The target is an ArsR-family transcriptional regulator from Bacilli. The site is a patch of helices and loops where nonpolar side chains lie among polar ones and exposed backbone. The binder is an antibody Fv, and every structure and binding effect described here is computed rather than measured.

Target sequence: MTLEQKNDLQRVKIFNALADEKRINIIRILSQQENCPRCTDIGRSLGISKSNGSYHLKILSDAQLVTIKREGVTKYVSLNTEMFKQYLPGFLATL

Starting Fv: VH: EVQLVESGGGLVQPGGSLRLSCAASGFNLKKYSMNWVRQAPGKGLEWVGEIRKEAKDYTTHYAESVKGRFTISRDDSKNSLYLQMNSLKTEDTAVYYCARMARLVLSSKGNHDATSPWGQGTTVTVSS VL: DIVMTQTPLSLSVTPGQPASISCKSSQSLQLIPGITSLNWVLQKPGQSPQRLIYEASNRTSGVPDRFSGSGSGTDFTLKISRVEAEDVGVYYCMQNKRLPTFGQGTKLEIK

A model of the two together, with the target as the first chain:
């Protein structure tokens, strides 16, 4: 598989992950957030269930747009800004 | 301890220029959008402008009253924020604050609220 | 620009009594569903401003629970359930949904 073919597979994952209003709002929240929030904080702020929040966060994580880190029983979310710089330069600035 | 310290204020004639500095400590400036806010004597707070964080490509925005005359910049390697003020007018006379004004804070019990630190301010007087 | 209008502009309160400050915005401050970009800022005499309330109703760490914020859309209220001497200063509402703008401020004094 060529580098360009690998990049296109990653681009498809990224576009699929961003083709949802709730997932766009998760990225907007994280891009404006100055600390790494809990996964539950994101779900609560968007008014969605814990399971629905986990579903959306998993899709974003699978596309490498976010990183979920467990500390004890708590999960924290951070934005993978390098993926946006590499594949979607300028996108975070529009949010 | 998170701190912001402004400097560079002083007396300047109308039409003159002045450069303010803001030294940040206790946090990595690179990860935060930063703001300048001013307060004219006996008046309320007025937002001057922002410079966004690295993840937002360091884009800047300004209040209409200063657009074209003021320029915000940052040097993340020195953990410092700057305000270049040109073509100064008497109505620019104010105390100038640098501030970390979080646009969005997600908090819950057991998570820390993002602090919203303001500096002590530096005084700019524009007078003939 | 979003215009922020505070009432009253001055308030004199007997210690231990409640106080209430109103803030109206010229546009909805809903940033995204579930998030309202309304802040309350206090400037005590001789001090720099400090944020008391963010997202309309959340207290900043260290802010006593006698302070509460409420409201949605364009109408917001800051309440102090029992005013203390340390509460004197000027209270501003501020929006940061778009380019930030402040209300005129409400000066709180003890009578």
């Amino acid at each position: 598989m060529t580098l360009e073919q690998k990049n296109d597979l990653q681009r498809v994952k990224i576009f699929n992950a961003l083709a949802d209003e709730k997932r766009i709002n998760i990225i907007r929240i994280l891009s404006q957030q100055e600390n790494c929030p809990r996964c539950t904080d994101i779900g609560r702020s968007l008014g969605i269930s814990k399971s629905n929040g986990s579903y959306h966060l998993k899709i974003l994580s699978d596309a490498q747009l976010v990183t979920i880190k467990r500390e004890g029983v708590t999960k924290y979310v951070s934005l993978n800004t390098e993926m946006f710089k590499q594949y979607l330069p300028g996108f975070l600035a529009t949010l | 301890e998170v701190q912001l310290v402004e400097s560079g204020g002083g007396l300047v004639q109308p039409g003159g220029s002045l450069r303010l500095s803001c030294a940040a400590s206790g946090f990595n400036l690179k990860k935060y959008s930063m703001n300048w806010v001013r307060q004219a004597p006996g008046k309320g707070l007025e937002w001057v402008g922002e410079i966004r964080k690295e993840a937002k490509d360091y884009t800047t925005h300004y209040a209409e009253s200063v657009k074209g005359r003021f320029t915000i910049s940052r040097d993340d390697s020195k953990n410092s924020l700057y305000l270049q003020m040109n073509s100064l007018k008497t109505e620019d006379t104010a105390v100038y604050y640098c501030a970390r004004m979080a646009r969005l804070v997600l908090s819950s019990k057991g998570n820390h609220d993002a602090t919203s630190p303001w500096g002590q301010g530096t005084t700019v007087t524009v007078s003939s | 620009d979003i215009v922020m209008t505070q009432t009253p502009l001055s308030l004199s309160v007997t210690p231990g009594q409640p106080a209430s400050i109103s803030c109206k915005s010229s546009q909805s401050l809903q940033l995204i569903p579930g998030i309202t970009s309304l802040n309350w800022v206090l400037q005590k005499p001789g001090q720099s401003p400090q944020r008391l309330i963010y997202e309309a109703s959340n207290r900043t760490s260290g802010v006593p629970d006698r302070f509460s914020g409420s409201g949605s859309g364009t109408d917001f209220t800051l309440k102090i359930s029992r005013v203390e001497a340390e509460d004197v200063g000027v209270y501003y509402c501020m929006q940061n949904k778009r380019l930030p703008t402040f209300g005129q401020g409400t000066k709180l004094e003890i009578k």

Heavy- and light-chain residues carry the prefixes H: and L:, and target residues carry none. Numbering is sequential along each chain.

In the starting model, H:R52, H:K53 and H:K56 of CDR-H2 hydrogen-bond to the target's backbone. H:L104 and H:L106 of CDR-H3 gather around I29 with L:I32 of CDR-L1, while H:Y32 of CDR-H1 rests on E34. Each variant is compared with the baseline, the best design so far.

The first variant, H:K109->N + H:G110->P, changes two CDR-H3 residues that have no lasting contact with the target. In silico, its affinity is on par with the baseline. The asparagine only grazes Y76 and the proline finds no partner, which may be why little changes. Neither is kept.

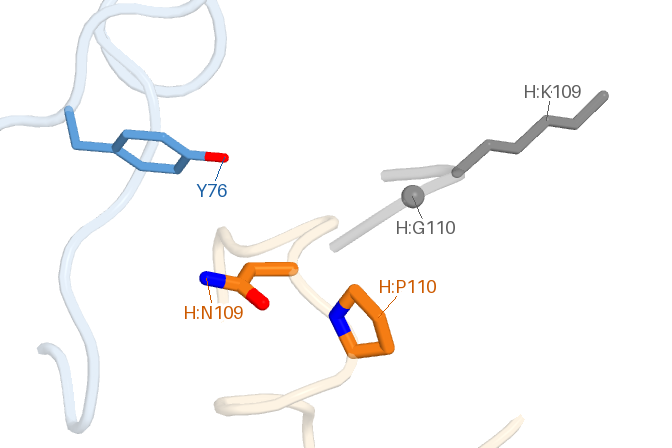
H:K109->N + H:G110->P near Y76, with the old binder overlaid on the new pose, old side chains in gray, new ones in orange and the target in blue. Here and below, any dashes link polar atoms that lie close in one sampled model; the text follows the consensus of the predictions, so the two can differ.

H:D57->N + H:N111->Y replaces a CDR-H2 aspartate that brushes G90 and A93, and a CDR-H3 asparagine with no regular partner. The pair makes the predicted interaction weaker. The variant cannot be placed reliably on the target, so contacts offer no explanation, and the baseline stands.

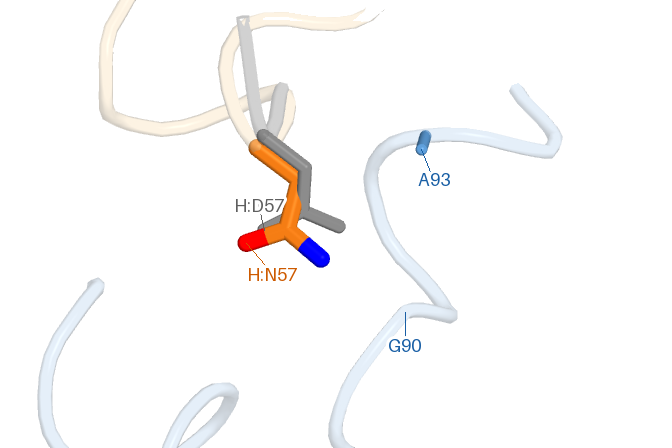
H:D57->N beside G90 and A93.

L:I32->V shortens the CDR-L1 side chain lying against I29. The computed binding call is essentially unchanged. Valine touches N25, I29 and L46, while H:L104 leaves Q32. Either branched, nonpolar residue seems to suit this spot, and isoleucine stays.

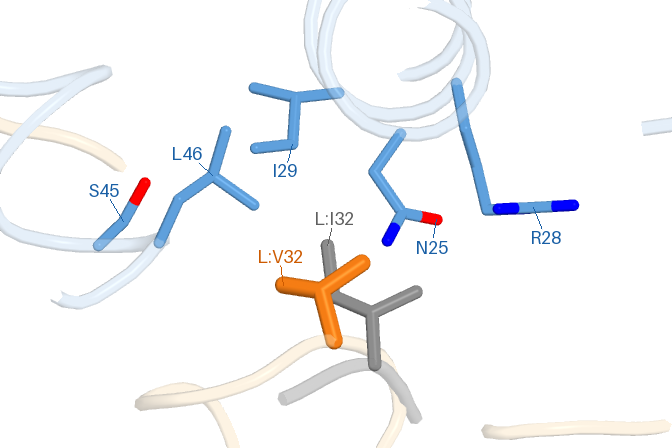
L:I32->V among N25, R28, I29, S45 and L46.

H:L104->V trims a CDR-H3 leucine that sits against I29 and Q32. This substitution is predicted to favor binding, and it enters the baseline. Valine keeps the Q32 contact, L:I35 now reaches I29, and H:Y32 hydrogen-bonds to E34. Since valine itself touches less, the benefit may come from a compact side chain letting neighboring loops settle.

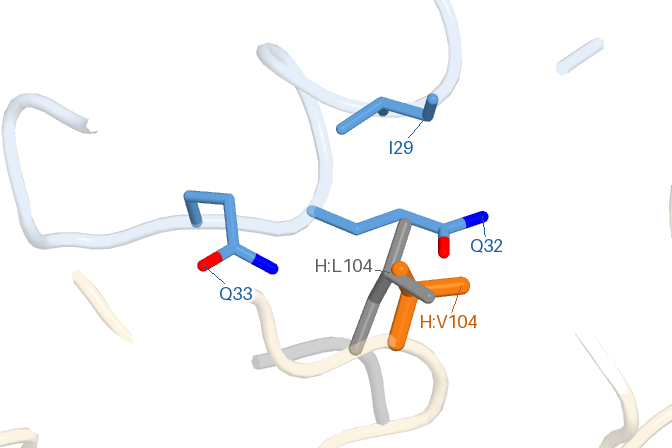
H:L104->V with I29, Q32 and Q33.

Farther along CDR-H3, H:G110->V + H:N111->T alters a glycine with no stable contact and an asparagine that now skims N35. In the model, the pair does not appreciably alter the association. Valine meets N35, but threonine is unengaged, and H:K31 and H:Y32 lose interactions with E34. Small gains and losses may cancel, and the baseline is retained.

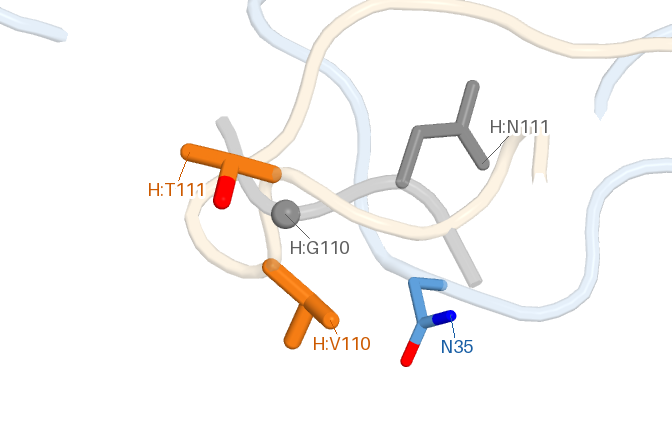
H:G110->V + H:N111->T next to N35.

H:K56->Y + H:D113->Q removes two charges. The lysine lies against S31, L92 and A93, hydrogen-bonding to S31 and the backbone of L92 and L95, while the CDR-H3 aspartate sits near the similarly charged E34. The computed outcome is negative for binding. Tyrosine preserves the packing and the S31 bond but not the backbone bonds, and H:R52 loses its bond to A93. Glutamine has no steady partner. A rigid ring may fit here less well than a flexible amine, though the paired substitution leaves the cause uncertain.

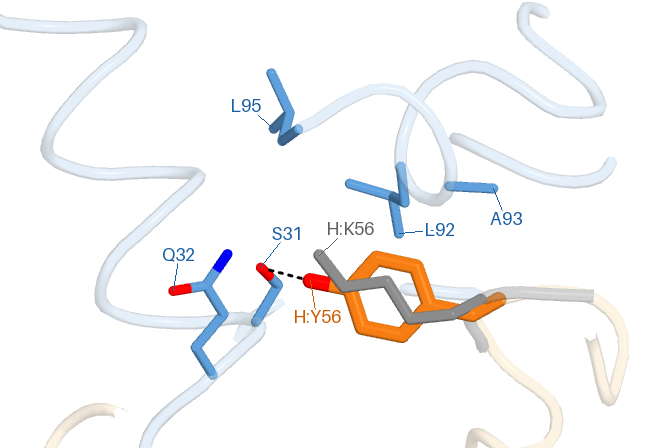
H:K56->Y with S31, Q32, L92, A93 and L95.

H:K53->L + H:L106->Y + L:P33->M spans three loops. The lysine bonds to the S31 backbone, and the proline lightly touches N25, S45 and L46. The leucine nestles against I29, Q33 and P37, with a backbone hydrogen bond to Q33. In silico, affinity declines sharply relative to the baseline. No dependable pose emerges, so crowding by the larger tyrosine is only one possible cause.

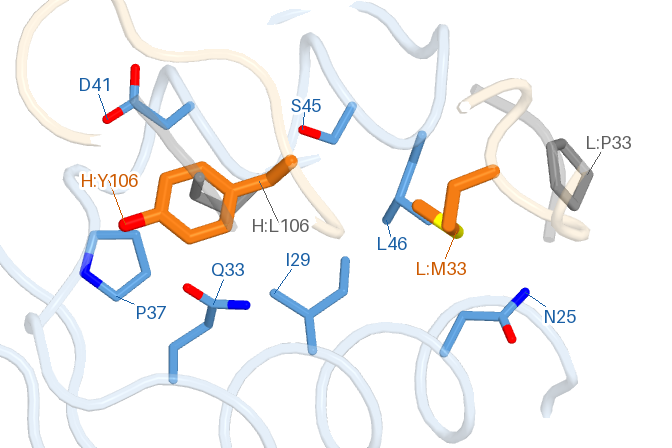
H:L106->Y + L:P33->M amid I29, Q33, P37, S45 and L46.

H:D113->A alone removes the negative charge near E34. It makes the modelled interaction neither stronger nor weaker. Alanine has no lasting contact. Salt bridges form from H:R100 to E34 and from H:K109 to E71, while H:K31 and H:Y32 give up interactions with E34. That glutamate appears to exchange partners without net benefit, and the aspartate stays.

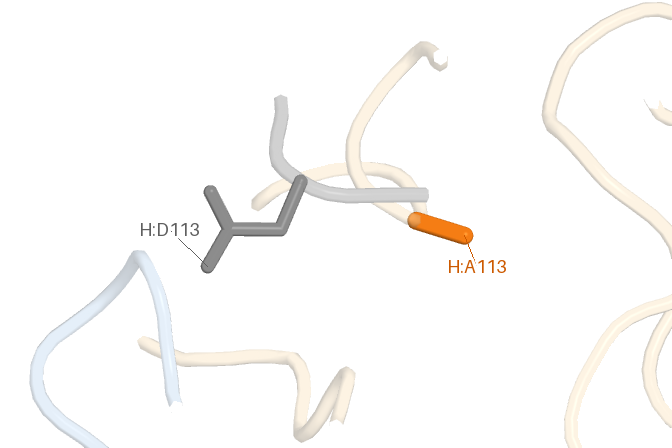
H:D113->A, with the old binder overlaid on the new pose and no target residue near enough to draw.

H:K31->Y + H:V104->N + L:I32->K changes a CDR-H1 lysine resting on E34, the valine on Q32, and the isoleucine now touching N25, I29 and L46. The predicted binding call is greatly weakened. The pose shifts, and although the asparagine hydrogen-bonds to Q33, the new tyrosine and lysine only graze the target, and H:R52 loses its backbone bonds. Putting polar groups where nonpolar ones flank I29 is a plausible cause, but no substitution is isolated.

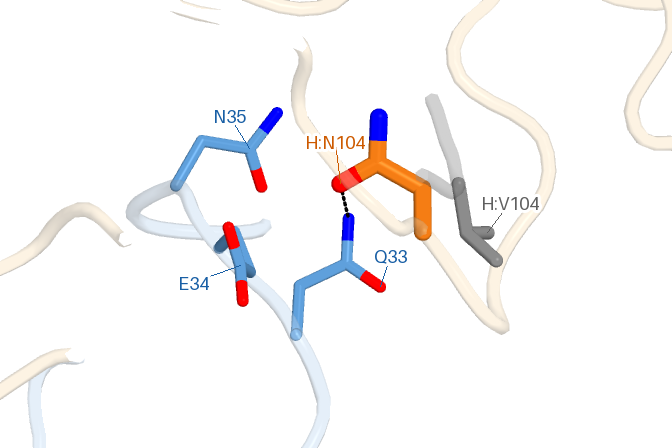
H:V104->N near Q33, E34 and N35, with the old binder overlaid on the new pose.

H:Y32->A + H:R52->D + H:K53->Q replaces residues that hydrogen-bond, respectively, to E34, the backbone of A93 and L95, and the S31 backbone. Together they have a neutral influence on predicted binding and are not adopted. Glutamine's amide preserves the S31 bond, and H:F27 moves against E34. Alanine and aspartate are unengaged, and H:K56 loses its backbone bonds. The bonds near the target's C-terminus thus seem less essential than they look.

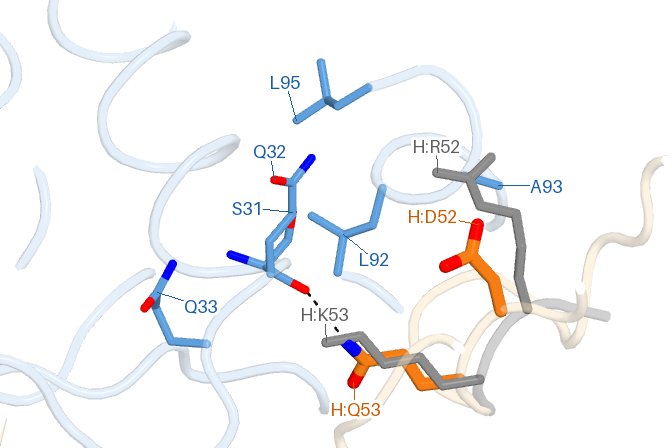
H:R52->D + H:K53->Q with S31, Q33, A93 and L95.

H:R52->K + L:G34->Y exchanges the same arginine and a CDR-L1 glycine that just reaches S45. Relative to the baseline, the computed association is about the same. Tyrosine lies along S45, L46 and G47, its backbone bonding to that of S45, and H:K109 pairs with E71. The new lysine does not reproduce arginine's bonds. The added contacts evidently do not guarantee a gain, and neither substitution is kept.

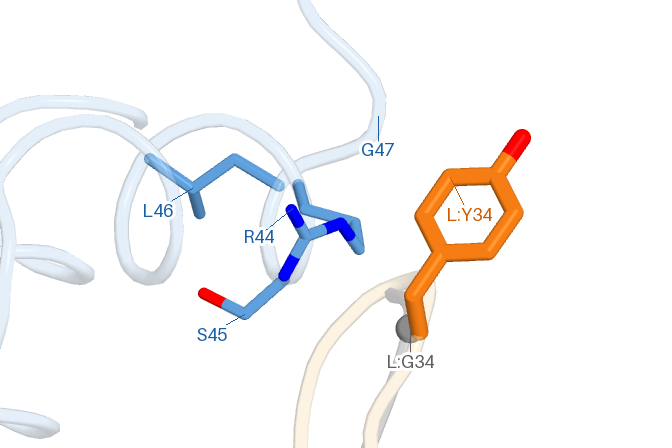
L:G34->Y alongside R44, S45, L46 and G47.

H:N111->E + L:G34->M changes that glycine again, along with the asparagine that skims N35. The computed outcome is positive for binding, and both substitutions carry forward. Methionine stretches over R44, S45 and G47 and makes the backbone bond to S45, while glutamate still only skims N35. Elsewhere, H:S108 meets N35, and H:K109 engages E71 and Y76. Much of this also appears with tyrosine at L:34, so methionine's flexible reach to R44 may matter, but the accompanying substitutions differ too.

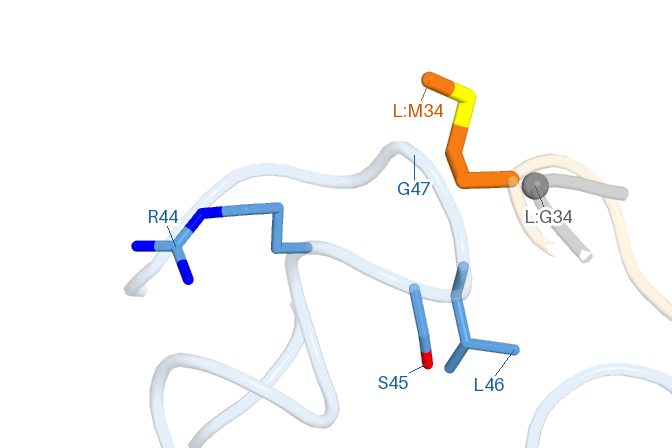
L:G34->M alongside R44, S45, L46 and G47.

H:L106->H + L:I32->W + L:P33->S replaces the leucine on Q33 and P37, the isoleucine on N25, I29 and S45, and the proline now against L46. In silico, affinity declines relative to the baseline. Histidine hydrogen-bonds to Q33 and S45, tryptophan spreads across N25, R28, I29 and Q32, and serine bonds to the S45 backbone. However, H:R103 leaves Q32 and L:L31 leaves R28. The new bonds may not repay the cost of stripping water from polar groups, and tryptophan may displace its neighbors.

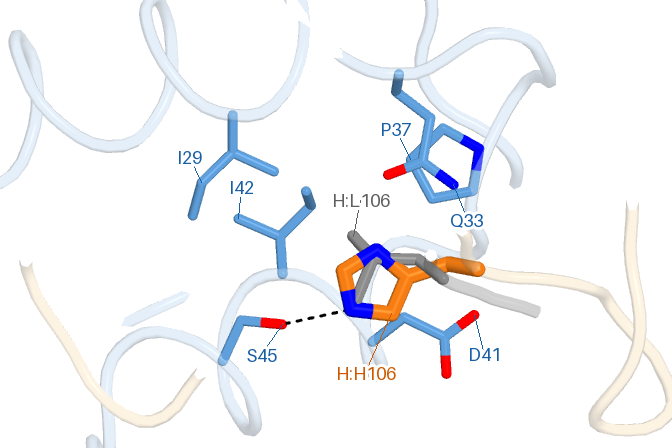
H:L106->H among I29, Q33, P37, D41 and S45.

H:S108->T + H:D113->A alters a CDR-H3 serine resting on N35 and the aspartate at the fringe of Q33, E34 and N35. The predicted interaction becomes neither stronger nor weaker, so the baseline holds. Threonine makes only glancing contacts, alanine makes no steady ones, and H:K109 slips off Y76 as H:K53 bonds to the Q33 backbone. Removing the aspartate again appears to offer little.

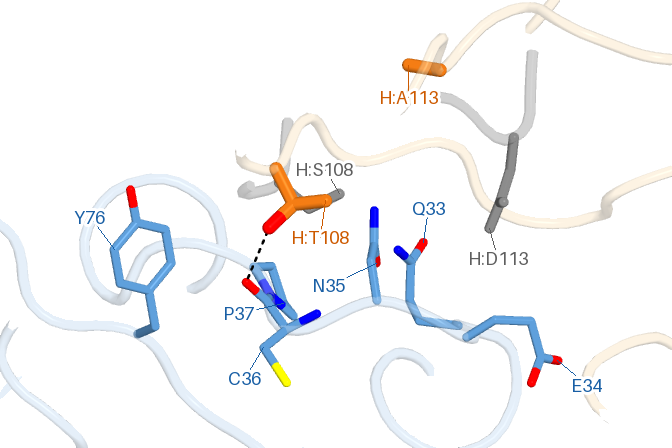
H:S108->T + H:D113->A near E34, N35, C36, P37 and Y76.

H:Y32->F + H:R103->L + H:S107->P changes a tyrosine that now only brushes E34, a CDR-H3 arginine against Q32, and a serine loosely touching C36, P37, R38 and D41. The computed binding call is improved, and all three join the baseline. Proline rests on D41 and its backbone hydrogen-bonds to that of R38, while H:S108 gains C36. Phenylalanine is unengaged and leucine scarcely reaches Q32. Proline may hold the loop in a shape suited to backbone pairing, although it cannot be credited alone.

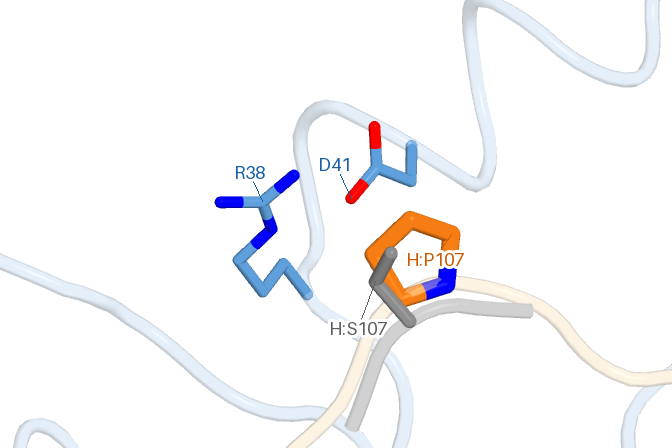
H:S107->P beside R38 and D41.

H:L106->S replaces the leucine that now fits among I29, P37 and S45 and bonds through its backbone to Q33. The substitution is predicted to disfavor binding. Serine turns to D41 and hydrogen-bonds there, while H:P107 loses D41 and H:S108 loses N35. Because this substitution comes alone, it is the clearest sign that nonpolar bulk here is worth more than a new polar bond.

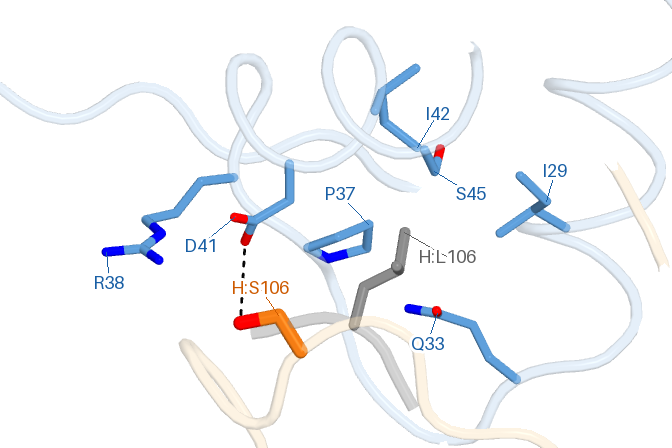
H:L106->S among I29, Q33, P37, D41 and S45.

H:K56->Y + H:A102->H + L:M34->L changes the lysine held by S31, L92, A93 and L95, a CDR-H3 alanine with no regular contact, and the methionine across R44, S45 and G47. Relative to the baseline, the set greatly weakens the modelled association. Tyrosine retains S31 and L92 but loses A93 and L95, as does H:R52. Leucine falls short of R44, and histidine only grazes Q32 and E34. Disturbing two separate parts of the interface may explain the size of the drop.

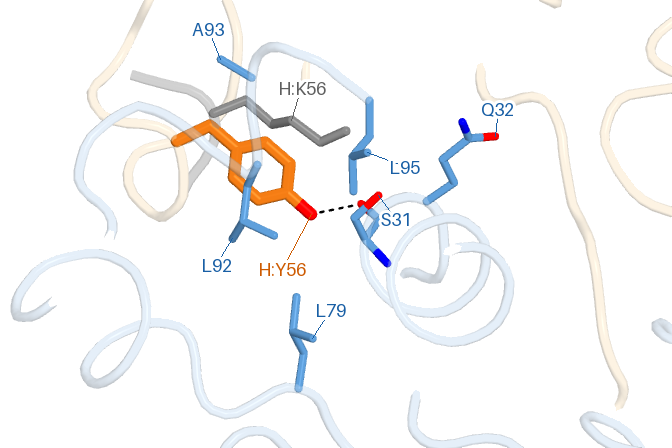
H:K56->Y with S31, L79, L92, A93 and L95.

The best design overall carries H:Y32->F + H:R103->L + H:L104->V + H:S107->P + H:N111->E + L:G34->M. It is predicted to bind far better than the starting Fv, with moderate confidence in the modelled interface.

Final Fv: VH: EVQLVESGGGLVQPGGSLRLSCAASGFNLKKFSMNWVRQAPGKGLEWVGEIRKEAKDYTTHYAESVKGRFTISRDDSKNSLYLQMNSLKTEDTAVYYCARMALVVLPSKGEHDATSPWGQGTTVTVSS VL: DIVMTQTPLSLSVTPGQPASISCKSSQSLQLIPMITSLNWVLQKPGQSPQRLIYEASNRTSGVPDRFSGSGSGTDFTLKISRVEAEDVGVYYCMQNKRLPTFGQGTKLEIK

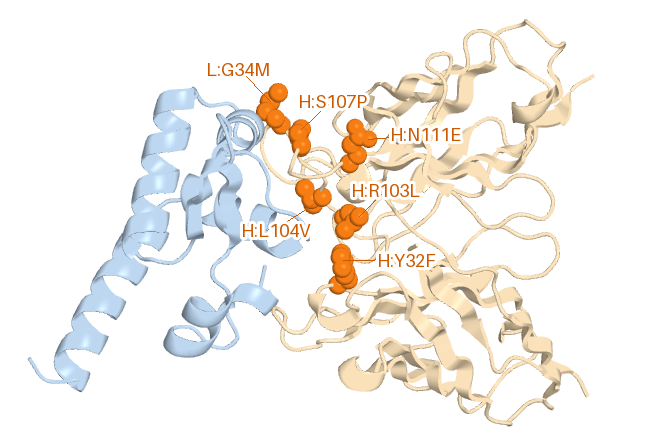
The whole final complex, with the target in pale blue, the binder in pale orange and side chains that differ from the start as orange spheres.

For this target, the predictions favor a nonpolar cluster of moderate size around I29: valine at H:104, leucine at H:106, and isoleucine or valine at L:32. Single substitutions support each of these choices. With less certainty, they favor proline at H:107 and methionine at L:34, which combine side-chain packing with backbone pairing at R38 and S45, respectively. They also favor keeping lysine at H:56, between S31 and the target's C-terminus. H:S108 and H:K109 extend the interface toward N35 and E71, whereas H:32, H:52 and H:113 appear tolerant of change.

The predictions discourage polar or bulky aromatic replacements in the I29 cluster and tyrosine at H:56, though most of that evidence comes from combined substitutions. They give little reward for rearranging the partners of E34, or for extra hydrogen bonds gained at the expense of a close nonpolar fit.